The most distinctive feature of this site is a phenylalanine on a loop of the target, an aromatic ring that a binder can cover from several sides. The target is a putative pre-16S rRNA nuclease from Bacteria, an enzyme family linked to the maturation of ribosomal RNA. The binder is a 63-residue minibinder that lays two helices against it. All structures here are computed models, and every gain or loss in binding was likewise predicted, never measured.

Target sequence: MRVLGIDYGERRIGVAISDPTGTFATPLPTLTRRRGKRPPMGALQALARDHGAIALIVGLPLAADGTETEWCAEVRRFGDRLGGSLELDVYYVDERMTSARAERVVRSLALPRRKREQKERVDAAAAALILQRWLDAGERRLR

Starting binder sequence: MKTLEEVRREYREKMSALDEEYEEEFKKKKFSDEERLDLAVKFADLRFSYQDQFQKIYEALLQ

Predicted structure:
């Protein structure tokens, strides 16, 4: 069974895929969108279908005290819309419980253009870490 | 000879150790934005290099 992991950002969307046994999460190329524009739903749908994903795992950036921010509401609207369009279950992962926190800080930084490829690798790694956390927990879910 | 579960456990233990090392490195000093990126890339590369090794072993055992 393959599952698709998503780290939903304002400009960059990190994506990862599990192996068929649901054991290892591997990063996929990061998707981008223009600020303020709709997320690239068509590209995400294609990735999910092309890899045969049976579920979506979406990172949820809770505040340090565990409360949901306004951005969490946007993440949930995105995840629910994508899952509905694919007819897939969506699971939300508490990002505080992953090692991706430092990578997410990097994505907000104003870094020189020569670092763009490295930024994209960090975004993809963050998505894989979010998905890996869910895989390691087995059937544990935040819904 | 290792079992699938032993490979899975060793993988998780190795990844946990890398995560701890990464967190400790970030605590040692204040990093510039580019230094933070470089460190994050370093640990991402290490993680997935080790994962590839474990995944190959795991897939061989599935045969």
């Amino acid at each position: 069974m393959r599952v698709l992991g998503i780290d939903y950002g304002e400009r960059r969307i990190g994506v990862a895929i599990s192996d068929p046994t649901g054991t290892f999460a591997t990063p996929l190329p990061t998707l981008t969108r223009r600020r303020g524009k709709r997320p690239p739903m068509g590209a995400l749908q294609a990735l999910a279908r092309d890899h045969g994903a049976i579920a979506l795992i979406v990172g949820l950036p809770l505040a340090a005290d565990g409360t949901e921010t306004e951005w969490c509401a946007e993440v949930r609207r995105f995840g629910d819309r994508l899952g509905g369009s694919l007819e897939l279950d969506v699971y939300y992962v508490d990002e505080r419980m992953t090692s991706a926190r430092a990578e997410r800080v990097v994505r907000s930084l104003a870094l020189p253009r020569r670092k763009r490829e490295q930024k994209e690798r960090v975004d993809a790694a963050a998505a894989a870490l979010i998905l890996q956390r869910w895989l390691d927990a087995g059937e544990r879910r935040l819904r | 000879m290792k079992t699938l579960e032993e490979v899975r456990r060793e993988y998780r233990e190795k990844m946990s150790a890398l995560d701890e090392e990464y967190e400790e490195e970030f605590k040692k000093k204040k990093f510039s934005d580019e230094e933070r990126l470089d460190l994050a890339v370093k640990f991402a590369d290490l993680r997935f290099s080790y994962q590839d090794q474990f995944q190959k072993i795991y897939e061989a055992l599935l045969q």

The phenylalanine is target F24. In the starting model, binder Y11, Q51, Q55 and Y58 all touched it. Further along, binder L37 sat among target V106, L111, K115, Q118 and K119, while binder acids faced target bases: E23 with R101, E34 with R114, D38 with K115 and D45 with R121. Binder D19 hydrogen-bonded to target S99. This was the first template, and each step below made one change to the template of the moment.

## Step 1: D33L

The change D33L, at the start of binder helix 2, is predicted to diminish binding by a wide margin. The template stayed as it was. D33 had rested against target L109. With leucine there, the model no longer settled on a pose it could trust, so there are no new contacts to read. Leucine might have been expected to suit a leucine neighbor, and the contacts don't explain why it did not.

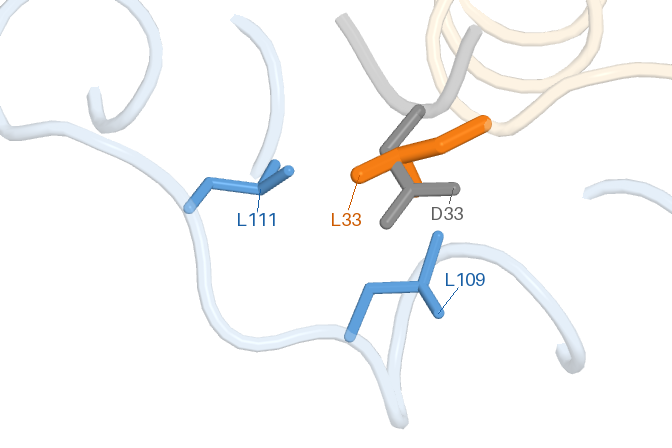
Close-up of D33L, with the old side chain in gray, the new one in orange, and target residues L109 and L111 in blue. Only one of the repeated predictions is pictured each time, with dashes for its possible hydrogen bonds; the text follows the consensus of the predictions, so the two can differ.

## Step 2: V41Y

V41Y changed a residue in the middle of binder helix 2. Predicted affinity was lower, and the template was kept. V41 had touched target Q118; the tyrosine touched both Q118 and R121. Elsewhere, the salt bridge between binder E23 and target R101 disappeared. The larger ring may have cost more in fit than its extra contact returned, though that is an inference.

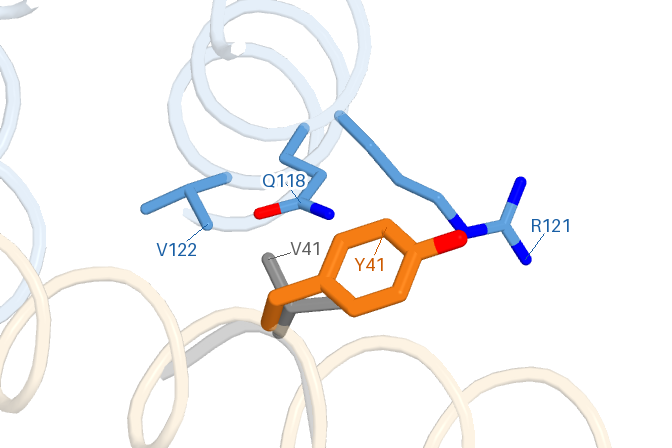
Close-up of V41Y with target residues Q118, R121 and V122.

## Step 3: R47G

The next change was R47G, further along binder helix 2. The modelled interface deteriorated badly, and the template did not move. R47 had lain against target L129. The glycine variant gave no trustworthy pose. Glycine has no side chain and is a poor helix former, so the change probably removed a contact and loosened the helix that carries much of the interface.

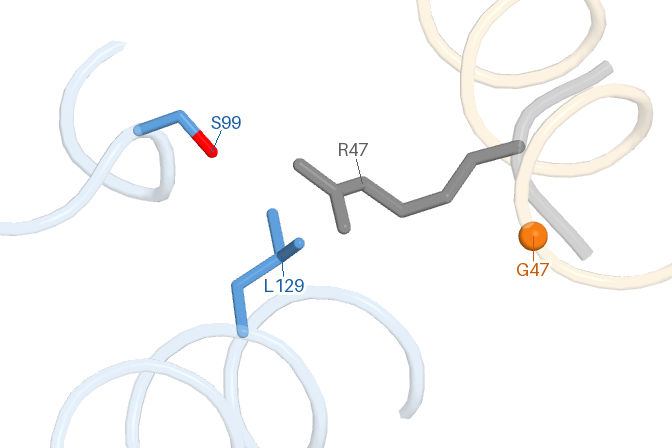
Close-up of R47G, laid onto the earlier design's pose, with target residues S99 and L129.

## Step 4: D38Q

D38Q replaced an acid on binder helix 2 with its neutral, slightly longer relative. It is expected to reduce affinity, so the template carried on unchanged. D38 had formed a salt bridge with target K115, and Q38 held no lasting contact with the target. The hydrogen bond from binder D19 to target S99 and the salt bridge from binder E23 to target R101 were also lost. The likeliest local reason is charge: glutamine cannot pair with a lysine as an aspartate can.

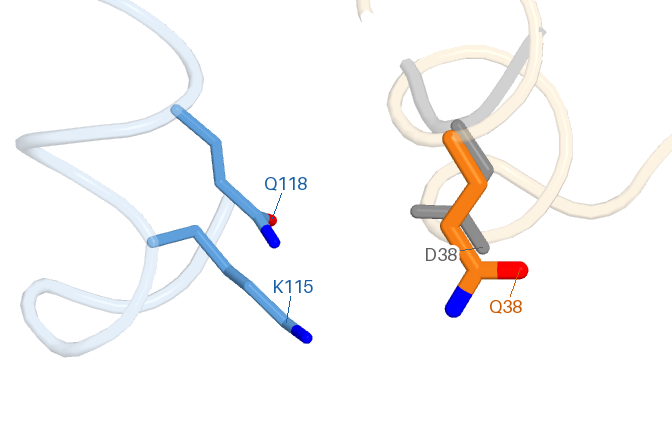
Close-up of D38Q with target residues K115 and Q118.

## Step 5: Q55Y

In Q55Y, a polar residue near the end of binder helix 2 became aromatic. The change is predicted to diminish binding greatly, and the template stood. Q55 had touched target F24. The tyrosine, despite being a ring near a ring, kept no steady contact with the target. Binder D19 lost its packing against S99 and binder F48 its touch on A128, while binder A40 gained V106. Tyrosine was perhaps too bulky for this spot.

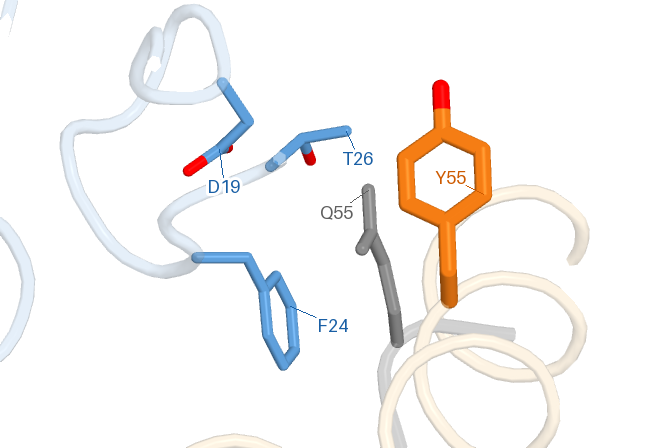
Close-up of Q55Y with target residues D19, F24 and T26.

## Step 6: A40V

A40V added two methyl groups in the middle of binder helix 2. Predicted affinity fell, and the template was retained. A40 had touched only target V122, whereas V40 reached E103, V106 and V122, and binder Y22 gained a hydrogen bond to E103. Against that, binder D19 no longer packed against S99, and the bridge from binder E23 to R101 was gone. More local contact did not mean stronger predicted binding; the added bulk may have disturbed the fit of the helices.

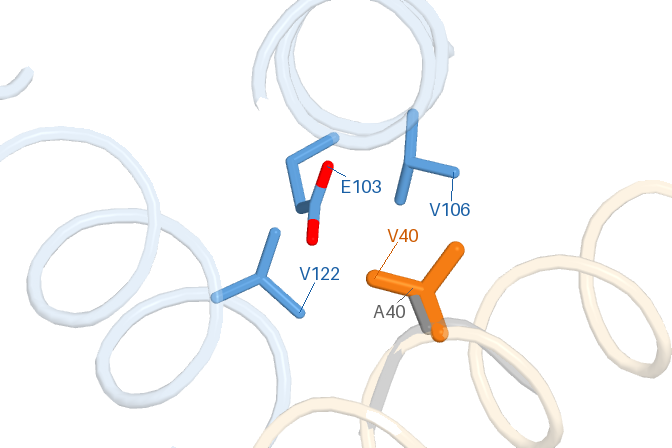
Close-up of A40V with target residues E103, V106 and V122.

## Step 7: R47L

R47L returned to position 47, this time with a greasy side chain that helices tolerate well. The modelled interface deteriorated, though less severely than with glycine, and the template remained in place. L47 touched target A125, A128 and L129, where R47 had met only L129. The whole pose shifted, however. Binder Y11 lost its hydrogen bond to Q132, binder D19 now bonded to the backbone of S99 instead of its side chain, and binder R36 and F43 picked up V105 and S99. Both replacements removed arginine's charge and length, which may matter here, but the shift prevents a firm reading.

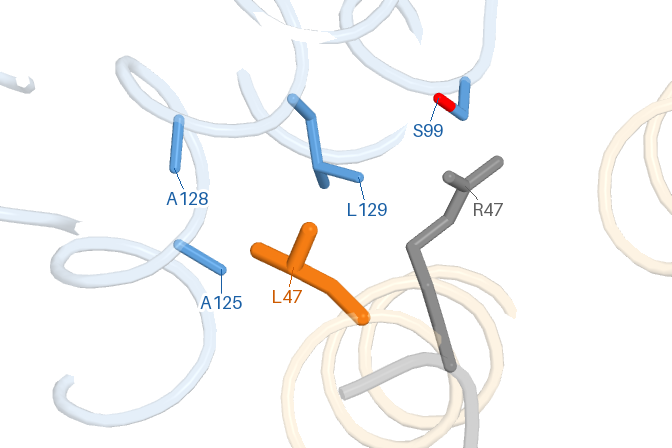
Close-up of R47L with target residues S99, A125, A128 and L129.

## Step 8: L37A

L37A trimmed a large greasy side chain on binder helix 2. It is expected to reduce affinity strongly, and the template was left alone. L37 had touched V106, L111, K115, Q118 and K119 on the target; A37 kept only L111. Alanine is probably too small to fill the space that leucine occupied.

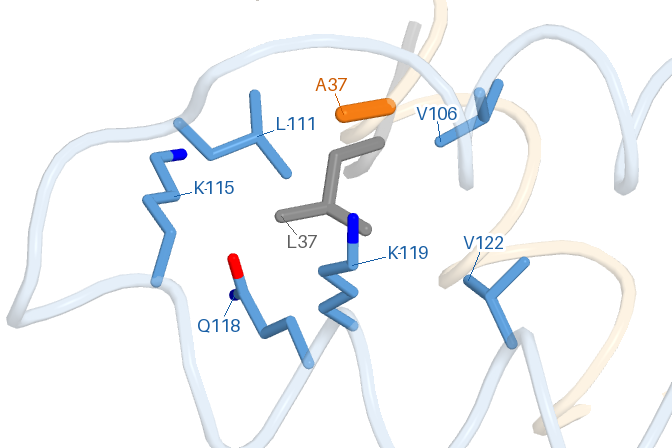
Close-up of L37A with target residues V106, L111, K115, Q118 and K119, and V122 nearby.

## Step 9: Y11F

Y11F removed a single hydroxyl group from binder helix 1. The change is predicted to boost binding, and the variant became the new template. Y11 had packed against target F24 and Q132 and hydrogen-bonded to Q132. F11 gave up the hydrogen bond but kept both packing contacts, and binder R8 now also touched E139. A likely reason is that the ring does the useful work here, and that a purely greasy one is easier to bury than one carrying a polar group.

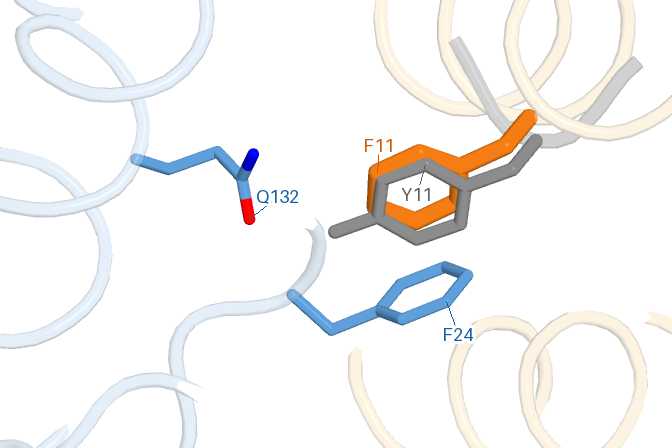
Close-up of Y11F with target residues F24 and Q132.

## Step 10: D19M

D19M put a greasy side chain in place of an acid on binder helix 1. Predicted affinity was far lower, so the template with F11 was kept. D19 had hydrogen-bonded to target S99 and packed against it. With methionine, no reliable pose emerged. Methionine's side chain is a poor substitute for a carboxylate beside a serine, which may be part of the cause.

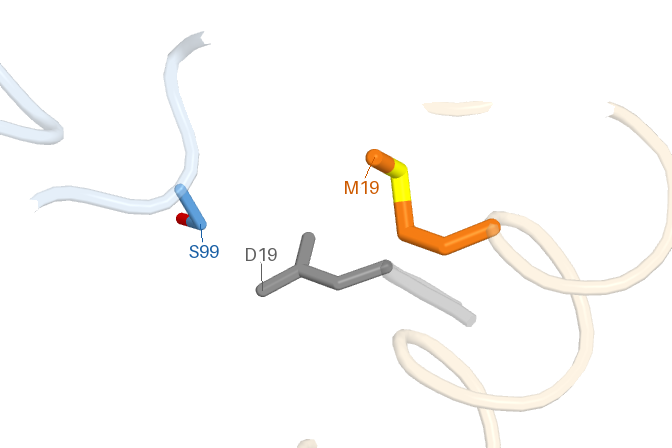
Close-up of D19M, laid onto the earlier design's pose, with target residue S99.

## Step 11: Y22K

Y22K exchanged an aromatic side chain on binder helix 1 for a long, positively charged one. The modelled interface improved, and this variant, carrying F11 and K22, became the template. Y22 had packed against target A102. K22 instead formed a salt bridge with E103 and a hydrogen bond to the backbone of S99. The gain plausibly comes from placing a positive charge beside a target acid.

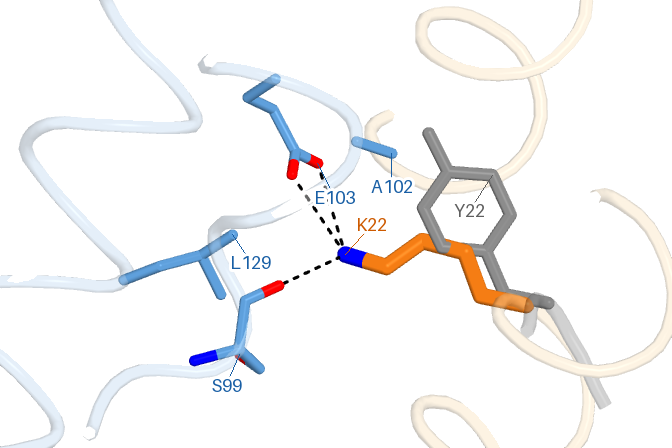
Close-up of Y22K with target residues S99, A102, E103 and L129.

## Step 12: F11L

F11L came back to position 11 and kept it greasy but not aromatic. Predicted binding was weaker, and F11 stayed in the template. The phenylalanine had covered F24 and Q132 on the target; the leucine reached only F24. Binder R12 also lost its packing against D136, and binder Q51 its hydrogen bond to T26. Taken with the earlier tyrosine, the pattern suggests that this spot prefers a ring, and one without a hydroxyl.

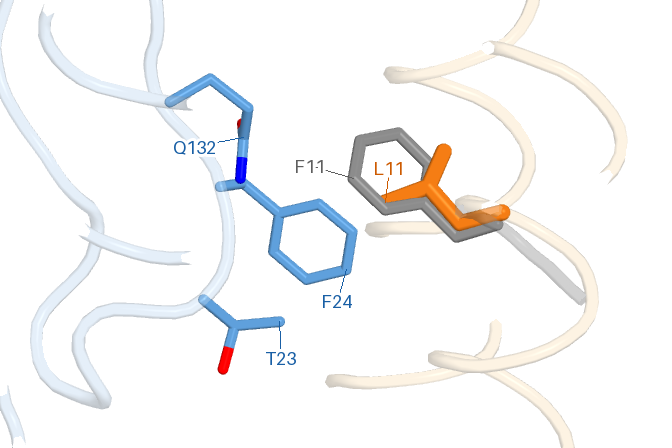
Close-up of F11L with target residues T23, F24 and Q132.

## Step 13: E34A

E34A cut an acid on binder helix 2 back to a methyl group. Predicted affinity was essentially unchanged, and the template was not replaced. E34 had bridged to target R114 and packed against K115, while A34 made only slight contact with L111. The salt bridge from binder D38 to K115 was missing too. These charged contacts with the loop apparently add little to the prediction, although nothing in the model says why.

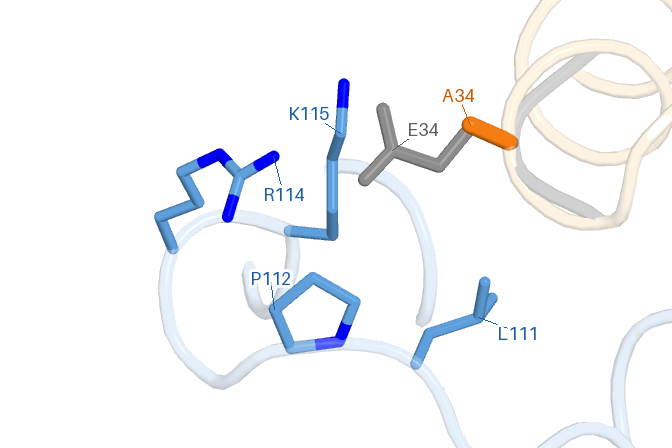
Close-up of E34A with target residues L111, P112, R114 and K115.

## Step 14: Q51M

Q51M replaced a polar side chain on binder helix 2 with a greasy one of similar length. It is predicted to diminish binding, so Q51 was retained. Q51 had packed against target F24 while hydrogen-bonding to T26 and to the backbone of A25. M51 still touched F24, and A25 as well, but made neither hydrogen bond. Binder D38 lost its bridge to K115, and F48 its touch on A128. Methionine's inability to replace those two hydrogen bonds is the simplest explanation.

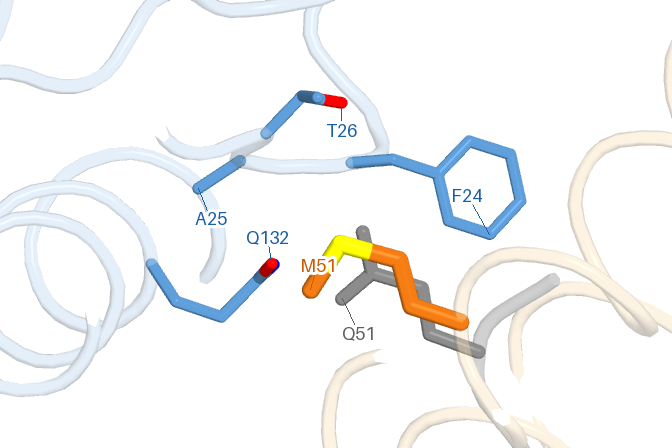
Close-up of Q51M with target residues F24, A25, T26 and Q132.

## Step 15: Y58R

Y58R swapped a ring near the end of binder helix 2 for a long positive side chain. The expected effect is reduced affinity, and the template kept its tyrosine. Y58 had packed against target T21, T23 and F24 and hydrogen-bonded to T23. R58 formed a salt bridge with the target's own D19 and a hydrogen bond to T21, and it still touched F24; binder R8 gained a hydrogen bond to T23. The new charge pair evidently did not make up for the change, perhaps because an aromatic ring covers this patch better.

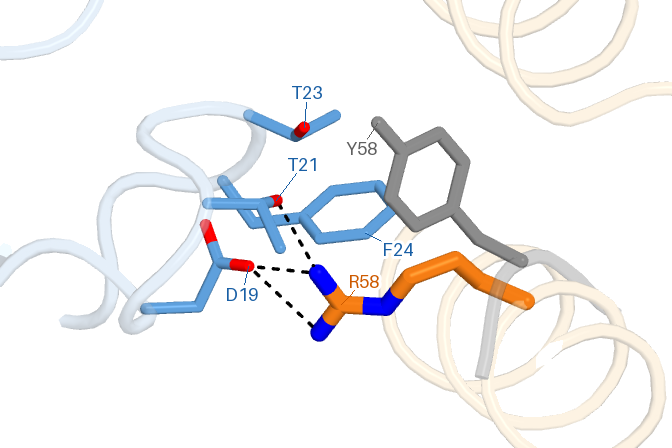
Close-up of Y58R with target residues D19, T21, T23 and F24.

## Step 16: F26D

F26D placed an acid where binder helix 1 had carried a ring. The modelled interface deteriorated severely, and the template was unaffected. F26 had packed against target A102. The aspartate variant gave no dependable pose. A charged side chain is costly to place against a greasy surface, which probably accounts for some of the loss.

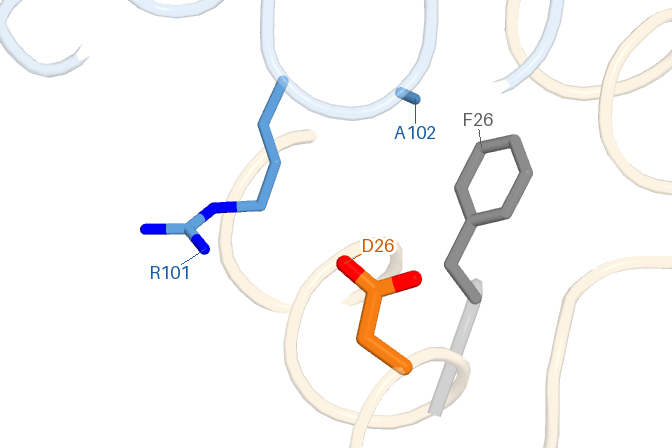
Close-up of F26D, laid onto the earlier design's pose, with target residues R101 and A102.

## Step 17: E34Q

E34Q went back to position 34, removing the charge but keeping the size. Predicted binding held level, and the template continued with E34. The salt bridge to target R114 gave way to a hydrogen bond to K115, and packing against K115 persisted. Binder D38 again lost its bridge to K115. Like alanine, glutamine suggests that the charge at this position is dispensable.

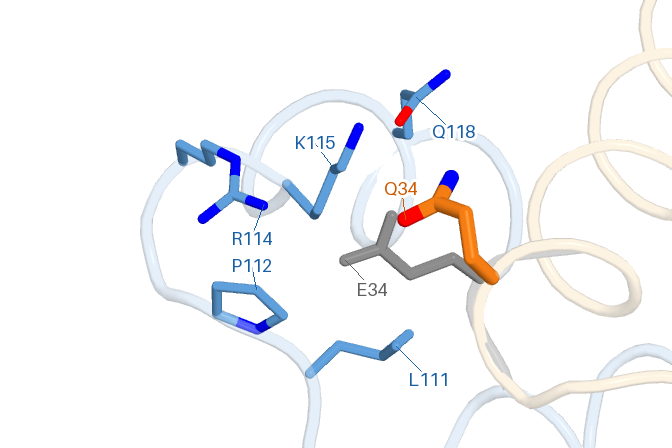
Close-up of E34Q with target residues L111, P112, R114, K115 and Q118.

## Step 18: K22S

K22S shortened the lysine on binder helix 1 to a small polar residue. Predicted affinity was lower, and K22 stayed. The lysine's salt bridge with target E103 and its hydrogen bond to the backbone of S99 both vanished, and S22 held no lasting contact. Binder A40 also lost its touch on V122. Serine is short and uncharged, so it probably cannot do the lysine's job.

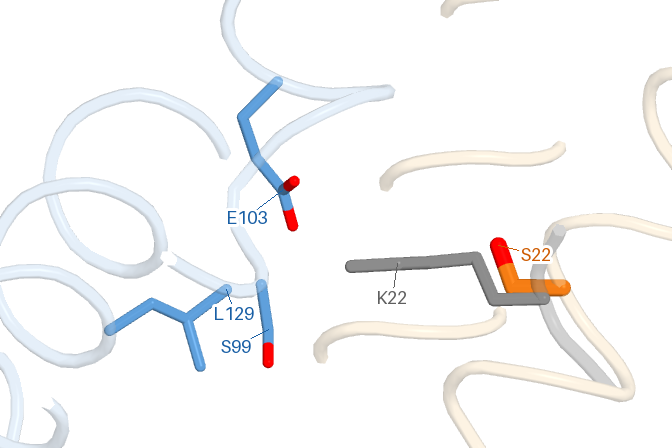
Close-up of K22S with target residues S99, E103 and L129.

## The best design

The best design overall is the starting binder with Y11F + Y22K. Its binding is predicted to be far stronger than that of the start.

Final binder sequence: MKTLEEVRREFREKMSALDEEKEEEFKKKKFSDEERLDLAVKFADLRFSYQDQFQKIYEALLQ

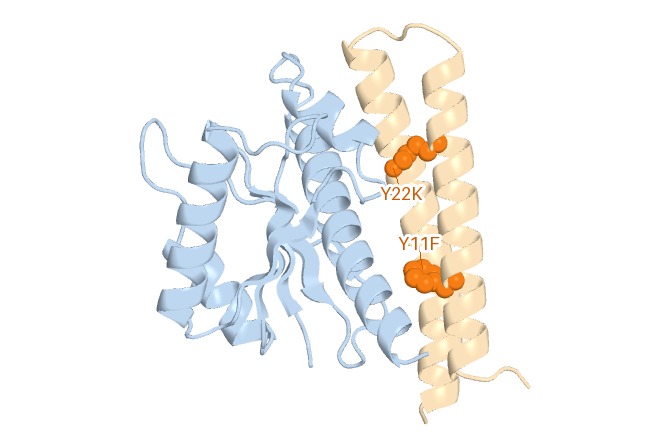
The whole final complex, with the target in pale blue, the binder in pale orange, and the side chains that differ from the start as orange spheres.

## What this target wants from a binder

The predictions favor a binder that covers target F24 with flat, greasy and polar side chains in set places. Position 11 favors phenylalanine over both tyrosine and leucine. Position 58 favors tyrosine over arginine. Position 51 favors glutamine, which can touch F24 and also hydrogen-bond to A25 and T26. A ring is not welcome everywhere around F24, since tyrosine at position 55 fared much worse than glutamine.

Around target V106, L111 and Q118, the predictions favor a full-sized leucine at position 37, and the small residues already present at 40 and 41. Extra bulk at either of those two gained contacts yet lowered predicted affinity. On helix 1, position 26 favors phenylalanine over aspartate against A102, and position 22 favors a lysine that can reach E103 and S99, ahead of tyrosine or serine.

Among the polar positions, aspartate is favored at 19, beside S99, and at 38, facing K115, although the D38 change also disturbed contacts elsewhere. Aspartate at 33 and arginine at 47 are best left alone, for reasons the contacts only partly show. Position 34 is the freest of those tried, and might be used to tune other properties. What to avoid, on these predictions, is glycine within helix 2, a charge in place of F26, and added bulk judged only by the number of residues it touches.